# Mutating an antibody Fv against a bacterial ferredoxin

Target ferredoxin: MISINNQCIGCGMCQSIIDTVFKVEGIPAKVIRQPKTPEEEKLCEQAIESCPTHAILNDANMKMAA

Starting Fv, numbered sequentially along each chain: VH: QVKLVESGGGVVQPGRSLRLSCEASGFTYSLDITHWVRQAPGKGLEWVAVIYHNGDVTYYADSVKGRFTISRDNSKNTVFMQMDSLRAEDTAVYYCHRQPGPYQPGPHYWGQGTLVTVSS VL: DIQMTQSPSTLSASVGDRVTITCRASQFISNLLAWYQQKPGKAPKLLIYKASNLASGVPSRFSGSGSETHFTLTISSLQPDDVATYYCQEELGIKRTFGQGTKVEIK

In silico complex, binder last:
Amino acid sequence: MISINNQCIGCGMCQSIIDTVFKVEGIPAKVIRQPKTPEEEKLCEQAIESCPTHAILNDANMKMAA
Amino acid sequence: QVKLVESGGGVVQPGRSLRLSCEASGFTYSLDITHWVRQAPGKGLEWVAVIYHNGDVTYYADSVKGRFTISRDNSKNTVFMQMDSLRAEDTAVYYCHRQPGPYQPGPHYWGQGTLVTVSS
Amino acid sequence: DIQMTQSPSTLSASVGDRVTITCRASQFISNLLAWYQQKPGKAPKLLIYKASNLASGVPSRFSGSGSETHFTLTISSLQPDDVATYYCQEELGIKRTFGQGTKVEIK
Repeated sequence: MISINNQCIGCGMCQSIIDTVFKVEGIPAKVIRQPKTPEEEKLCEQAIESCPTHAILNDANMKMAA
Repeated sequence: QVKLVESGGGVVQPGRSLRLSCEASGFTYSLDITHWVRQAPGKGLEWVAVIYHNGDVTYYADSVKGRFTISRDNSKNTVFMQMDSLRAEDTAVYYCHRQPGPYQPGPHYWGQGTLVTVSS
Repeated sequence: DIQMTQSPSTLSASVGDRVTITCRASQFISNLLAWYQQKPGKAPKLLIYKASNLASGVPSRFSGSGSETHFTLTISSLQPDDVATYYCQEELGIKRTFGQGTKVEIK
């Protein structure tokens, strides 16, 4: 599950990468839909990497560790 | 109508410092992303540093990390780059490059550049 | 870090020729690729953003294509005004990396 925390500064990189999942209407940005395809999941992981404040989380990866 | 003007370039000896300025006019961007990009004489474009609109988030190229500091003063609509411990390889035209934020892919604004020459 | 490789380094063609410049990314960058034109003594000028979108005021003879890791800039009919150096730039990473440039000349 993709989410955005309060470290987001509203820079818009995530929306630039995939605007079907991320939308900047204020700070923080919002997740407007979860990724549905492998291609969308790949783009979301790239948004996580490119976020300058590391505000985008994917808690599906954390579940695997437990 | 958007205008970026770089200043602060000059000729200095290795080991010295310079401070570059990039002043914007014709609008107020409260959410912009500003980069410094340099070009050594006869060479290609090289990304140098970025500062995000809040002023606290910055990143640097490995070649300048620890020597260059990017900062901004939003009341003056100006981005600065303090360049310490300058080396001959830092000789270049330095451009500031602003992206309007948030989420405006497309138009990028570039200044005219300011020349920094580091030589003995 | 993302590496961007352009080819060719130099290209010589006649007025009216179709010119193609390629750019390869060292990793997946989706369509987040820009093309710039730079003439001597001038700042770079944006031609194409997001791989295929023509920037405002750019002649329609310029076009961009590609995605993922392989991208092309095409000038459908080379004009004297197109003599310049062209750079690709990835727009995915924080460190917006440039290709090394392609110099286009008229024969």

Structures and binding changes alike are computed rather than measured, and reflect how favorably each variant's interface is predicted.

## Trial 1

Problem: How does the starting design respond to VH G101L/P102F in CDR-H3 together with VL L32F in CDR-L1?

Solution: The variant greatly outperforms it in silico and becomes the working design. VH P102 packs on target C11 and G12; F102 adds M13 and a backbone-to-backbone hydrogen bond with C11. VH L101 grazes target G10 and C11, where glycine has no steady contact. VL F32 extends leucine's contact with target I17 to the helical M13 and S16.

VH H53 also gains target C11, and VH Y103 gains C11 and G12, while VL F28 loses a hydrogen bond and VL L92 its packing, both with target Q46. Broader nonpolar coverage probably outweighs these losses, though no single mutation can be credited.

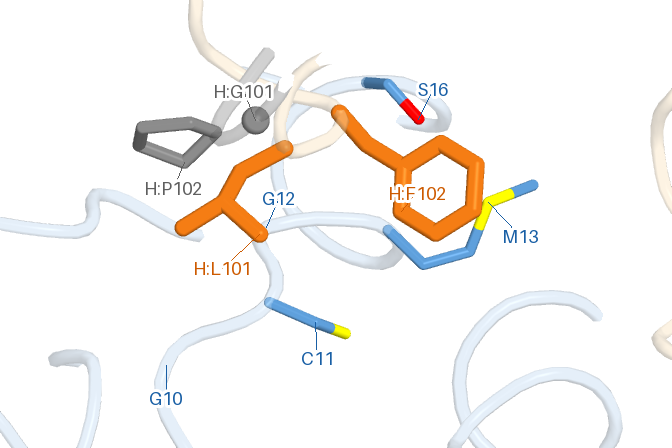
VH G101L/P102F near target G10, C11, G12, M13 and S16, with old side chains gray, new ones orange and target residues blue. The close-ups each come from a single predicted structure, whose polar contacts are dashed; the description keeps to bonds found in a majority of the models.

## Trial 2

Problem: What happens with VL F32W, a larger aromatic in CDR-L1?

Solution: In silico, it underperforms the working design by a wide margin. Phenylalanine rests on target M13, S16 and I17, whereas the tryptophan variant has no reliable pose. The double ring may fit poorly against this helix, and F32 stays.

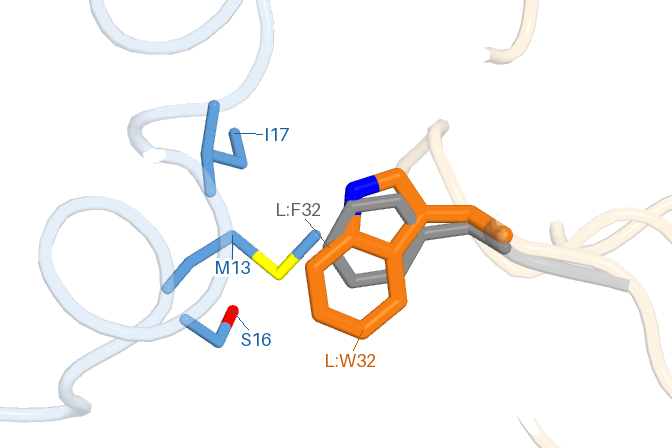
VL F32W overlaid on the earlier pose, with target M13, S16 and I17.

## Trial 3

Problem: How does VL L92S, a small polar residue in CDR-L3, fare?

Solution: It underperforms badly in silico and is dropped. Leucine packs on target I17 and hydrogen-bonds through its backbone to target S50; with serine, the complex cannot be placed confidently. Serine has the same backbone atoms, so the likely loss is leucine's close nonpolar fit.

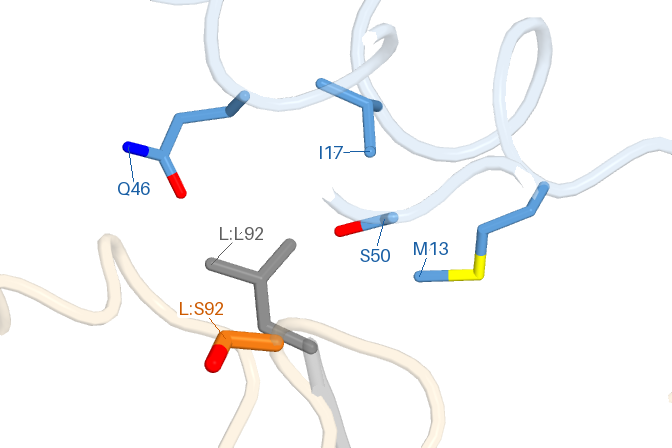
VL L92S overlaid on the earlier pose, with target M13, I17, Q46 and S50.

## Trial 4

Problem: What is the effect of adding a hydroxyl with VL F32Y?

Solution: The variant heavily underperforms in silico, so F32 remains. No dependable pose replaces phenylalanine's packing on target M13, S16 and I17. Together with tryptophan, this suggests a snug site with little room for extra bulk or polar atoms.

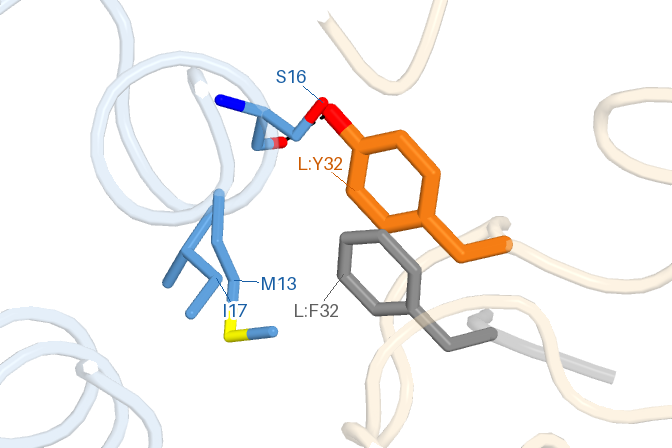
VL F32Y with target M13, S16 and I17.

## Trial 5

Problem: How does VL L92F, an aromatic in CDR-L3, compare with the working design?

Solution: It underperforms by far in silico and is not kept. Phenylalanine retains target I17 and adds packing on Q46 and S50, but leucine's backbone hydrogen bond to S50 disappears. The ring may nudge the loop out of position. Touching more residues does not guarantee a better fit.

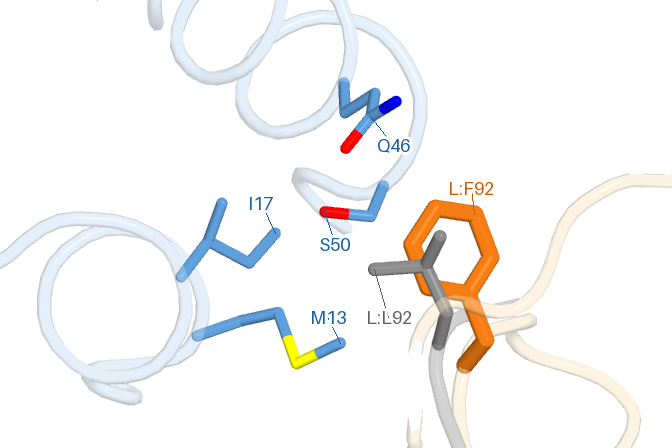
VL L92F with target M13, I17, Q46 and S50.

## Trial 6

Problem: What follows from VL E91Q, which swaps an acid for an amide in CDR-L3?

Solution: This variant outperforms in silico and becomes the working design. Both side chains only brush target M13, and VH N54 loses its packing on target I9, so the contacts do not explain the gain. One possibility is that a neutral group is easier to shield from water beside methionine than a charged one.

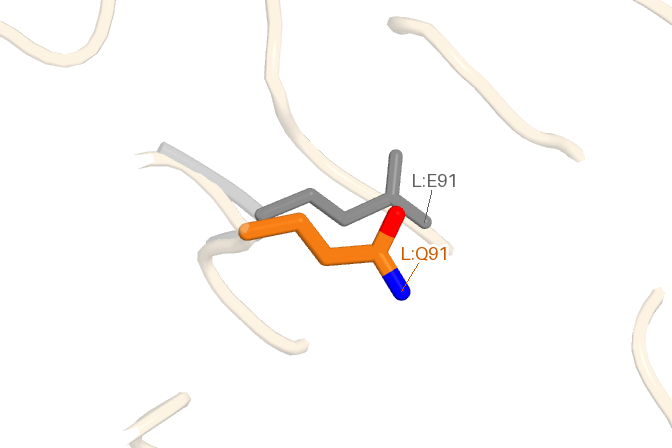
VL E91Q, with no target residue close enough to draw.

## Trial 7

Problem: What does VH N54D, an amide-to-acid swap in CDR-H2, do?

Solution: It sharply underperforms in silico and is discarded. Asparagine makes only slight contact with target I9, yet the aspartate variant yields no trustworthy pose. So small a contact explains little, though a charge beside nonpolar I9 may be costly.

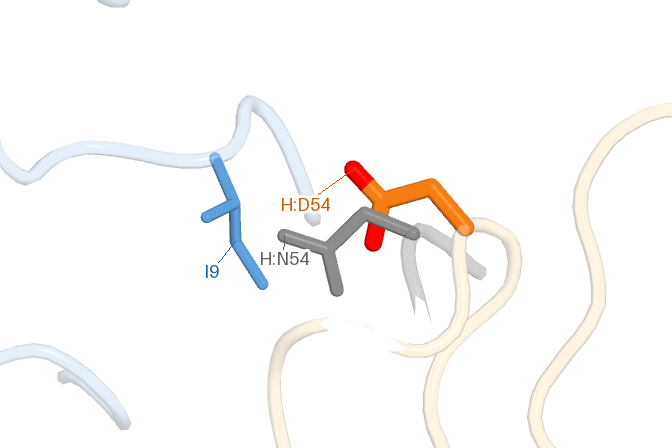
VH N54D overlaid on the earlier pose, with target I9.

## Trial 8

Problem: How does the design respond to VH Y29S in CDR-H1?

Solution: It performs about the same in silico, and Y29 is retained. Neither residue contacts the target steadily, which probably explains why removing a whole ring matters so little.

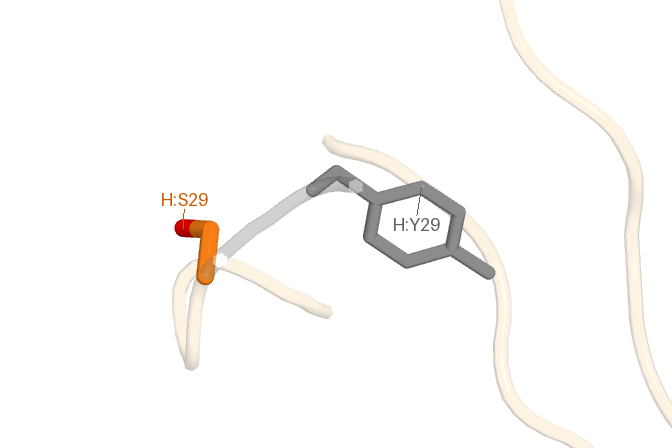
VH Y29S, with no target residue within drawing range.

## Trial 9

Problem: What comes of VL F28I/K50R/I94R, one mutation in each VL CDR?

Solution: The combination underperforms in silico, and none of it is carried forward. VL F28 packs on target K42 and Q46, while I28 merely skims Q46. VL R50 preserves lysine's hydrogen bond to the target S16 backbone. VL I94 lightly touches target S50, C51 and P52; R94 hydrogen-bonds to the backbones of target E49 and C51, and both bonds with and packs on target H54.

VH V57 also gains packing on target P52, and VL S30 a hydrogen bond to target Q46. The lost aromatic packing may outweigh these additions, since exposed hydrogen bonds compete with water, but the three effects cannot be separated.

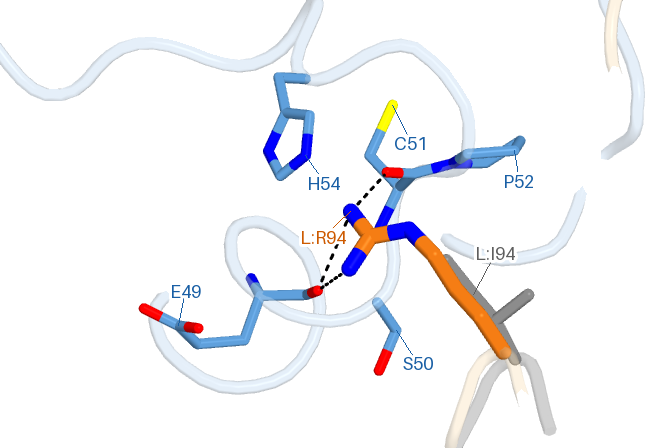
VL I94R with target E49, S50, C51, P52 and H54.

## Trial 10

Problem: How does VL F32E, an acid in CDR-L1, perform?

Solution: In silico it underperforms severely, leaving F32 in place. The modelled pose becomes uncertain without the ring on target M13, S16 and I17. A carboxylate presumably suits this largely nonpolar patch poorly, as none of these residues offers an opposite charge.

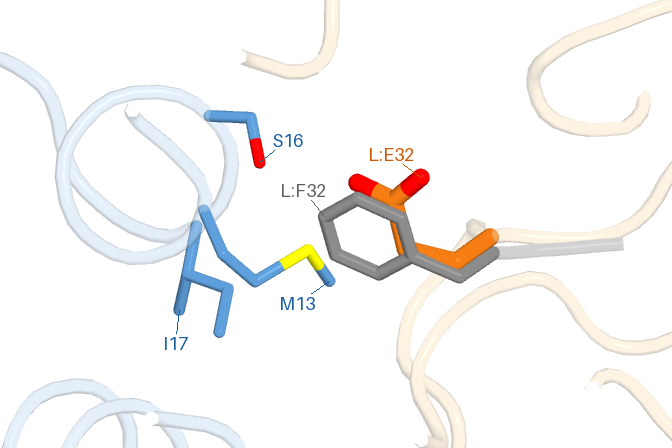
VL F32E overlaid on the earlier pose, with target M13, S16 and I17.

## Trial 11

Problem: What results from VH L31Y in CDR-H1?

Solution: The variant is roughly level with the working design in silico and is not adopted. Neither leucine nor tyrosine holds a steady target contact, so the ring apparently has nothing to pack on.

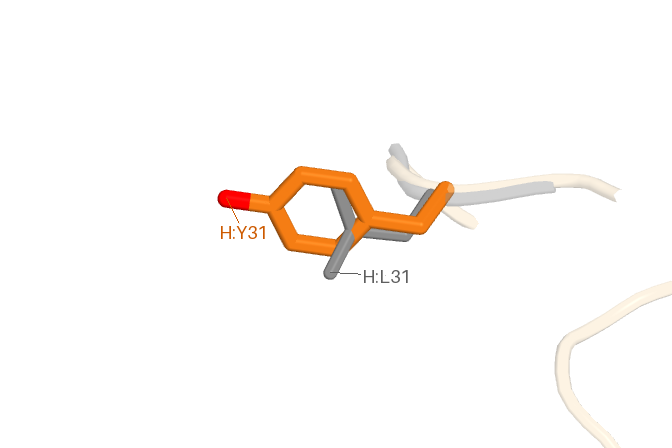
VH L31Y, with no target residue near enough to show.

## Trial 12

Problem: What happens when VH F102P restores the original proline in CDR-H3?

Solution: Performance in silico is essentially unchanged, and F102 stays. Proline keeps target M13 but loses the packing on C11 and G12 and the backbone bond to C11. Possibly in compensation, VH L101 now packs on target C11, VH N54 on target I9, and VL F28 on target L43. The gain in trial 1 therefore probably owes more to VL L32F, VH G101L or both.

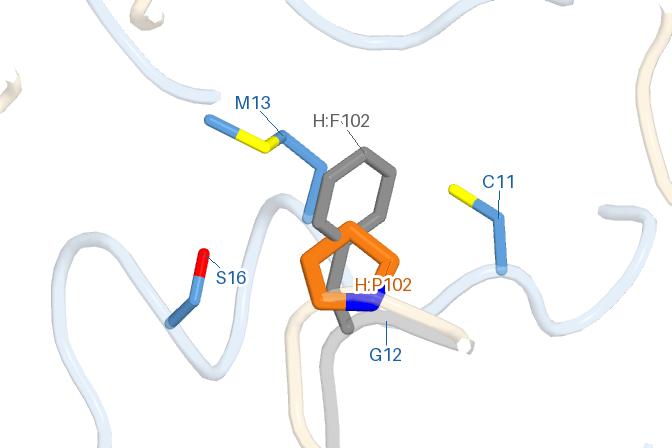
VH F102P with target C11, G12, M13 and S16.

## Trial 13

Problem: How does VH F102Y compare with the working design?

Solution: The two are about even in silico, so phenylalanine is kept. Tyrosine reproduces the backbone bond to target C11 and the packing on C11, G12 and M13. Unlike VL position 32, this site seems to have room for a hydroxyl.

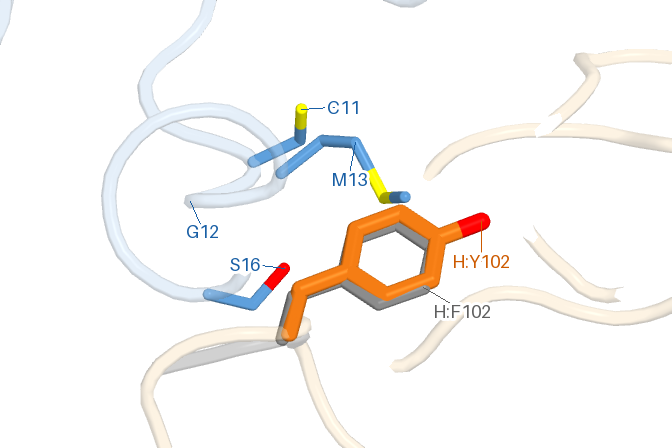
VH F102Y with target C11, G12, M13 and S16.

## Trial 14

Problem: What is the outcome of VH Y52W/N54M/F102M, spanning CDR-H2 and CDR-H3?

Solution: The set greatly underperforms in silico and is dropped. In the working design, VH Y52 packs on target I9, C11 and P52, VH N54 grazes I9, and VH F102 covers target C11 to M13. The variant has no reliable pose. Tryptophan could crowd the target's loops, but either methionine might also be responsible.

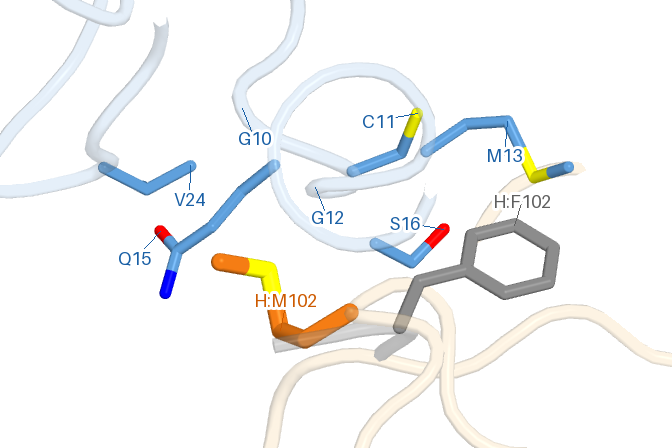
VH F102M overlaid on the earlier pose, with target G10 to M13, Q15, S16 and V24.

## Trial 15

Problem: How does VH Y52W fare alongside VL F32Y/L92I?

Solution: This variant underperforms by a large margin in silico and is set aside. No confident placement emerges after altering VH Y52, which lies on target I9, C11 and P52, and the two VL residues that share target I17. VL F32Y causes a large drop alone, so little can be inferred about the other two mutations.

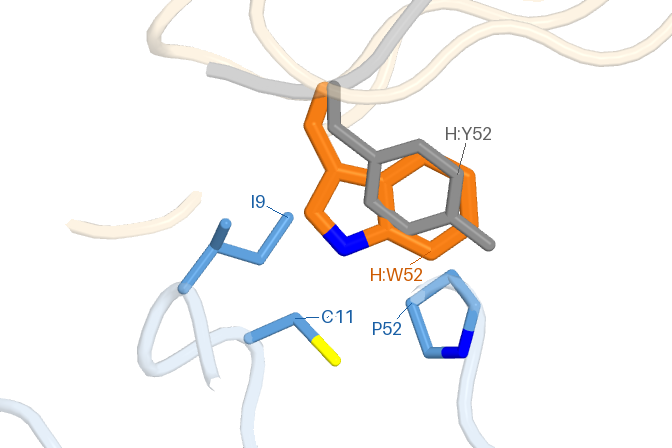
VH Y52W overlaid on the earlier pose, with target I9, C11 and P52.

## Trial 16

Problem: What does VH Y59L in CDR-H2 change?

Solution: It underperforms in silico, and Y59 remains. Tyrosine packs on target P52 and hydrogen-bonds to its backbone; leucine hardly reaches P52 and has no hydroxyl to offer. New packing of VH V57 on target T53 apparently cannot make up for both losses.

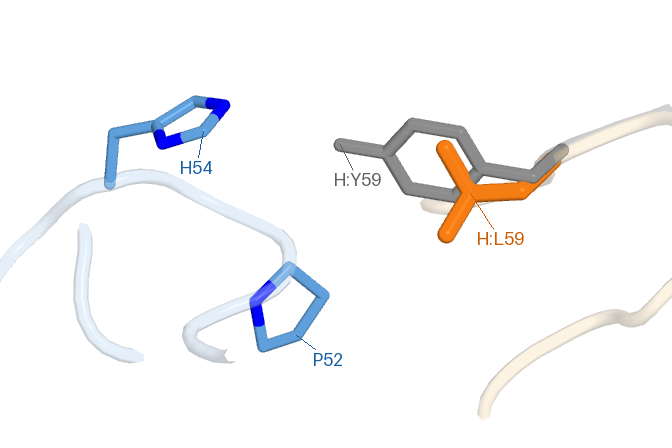
VH Y59L with target P52 and H54.

## Trial 17

Problem: What follows when VH Y59N/F102V is combined with VL F28D?

Solution: The variant underperforms drastically in silico and is not kept. It removes three rings: VH Y59 from target P52, VH F102 from target C11 to M13, and VL F28 from target K42 and Q46. The resulting pose is uncertain. The combined loss of packing is a plausible cause, but no one mutation can be blamed.

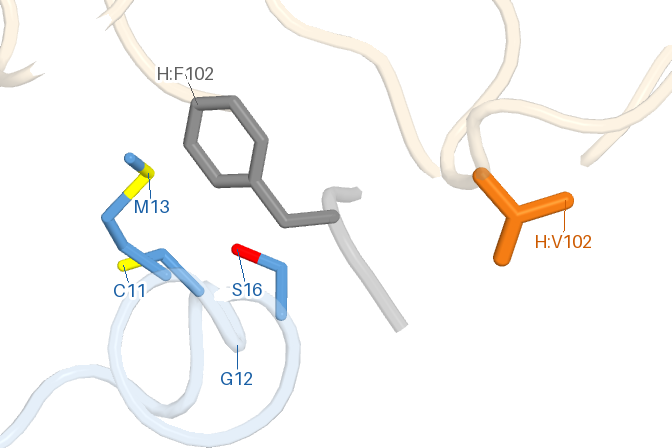
VH F102V overlaid on the earlier pose, with target C11, G12, M13 and S16.

## Trial 18

Problem: How does VH Y103K, a positive charge in CDR-H3, perform?

Solution: In silico, it heavily underperforms the working design, so Y103 stays. Tyrosine packs on target C11, G12 and V24, while lysine finds no steady contact. VH F102 also loses target M13 and its bond to C11, although VH N54 gains target I9 and VH L101 gains C11. The ring likely both covers nonpolar surface and positions the loop.

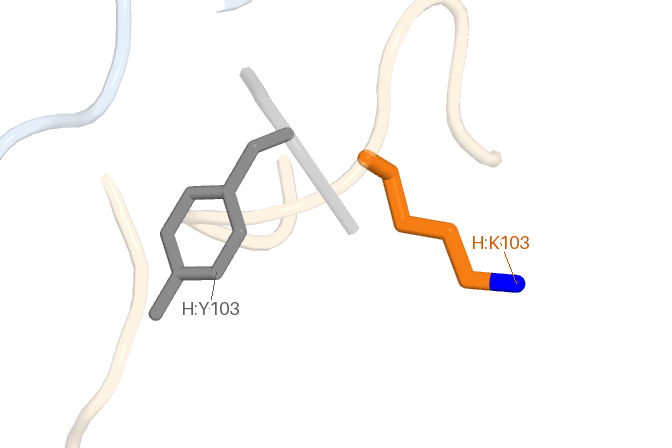
VH Y103K, with no target residue close enough to draw.

## The final design

The best design comes from trial 6 and carries VH G101L/P102F and VL L32F/E91Q. It greatly outperforms the start in silico, with a moderately confident predicted interface.

Final sequence: VH: QVKLVESGGGVVQPGRSLRLSCEASGFTYSLDITHWVRQAPGKGLEWVAVIYHNGDVTYYADSVKGRFTISRDNSKNTVFMQMDSLRAEDTAVYYCHRQPLFYQPGPHYWGQGTLVTVSS VL: DIQMTQSPSTLSASVGDRVTITCRASQFISNFLAWYQQKPGKAPKLLIYKASNLASGVPSRFSGSGSETHFTLTISSLQPDDVATYYCQEQLGIKRTFGQGTKVEIK

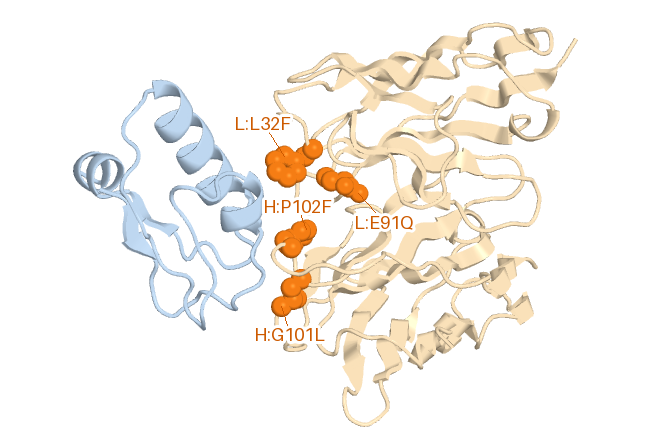
The final complex, target pale blue and binder pale orange, with side chains that differ from the start as orange spheres.

## What this target wants

The predictions favor closely fitted nonpolar side chains on the target's M13–I17 helix. Phenylalanine is preferred at VL 32 over tryptophan, tyrosine or glutamate, and leucine at VL 92 over serine or phenylalanine. Nearby, neutral VL Q91 is favored over glutamate.

On the target's loops, the predictions favor VH Y103 against C11, G12 and V24, and VH Y59 for both packing and hydrogen bonding at P52. VH 102 accepts phenylalanine, tyrosine or proline. VH Y52, H53 and V57 around target I9, VL F28 on target K42 and Q46, and VL K50 at target S16 complete the modelled interface, though none is tested alone.

The predictions argue against acids at VL 32, VL 91 and VH 54, against lysine at VH 103, and against bulk that disturbs the fit around target I17. The swaps at VH 29 and 31, which make no steady target contact, offer no predicted gain.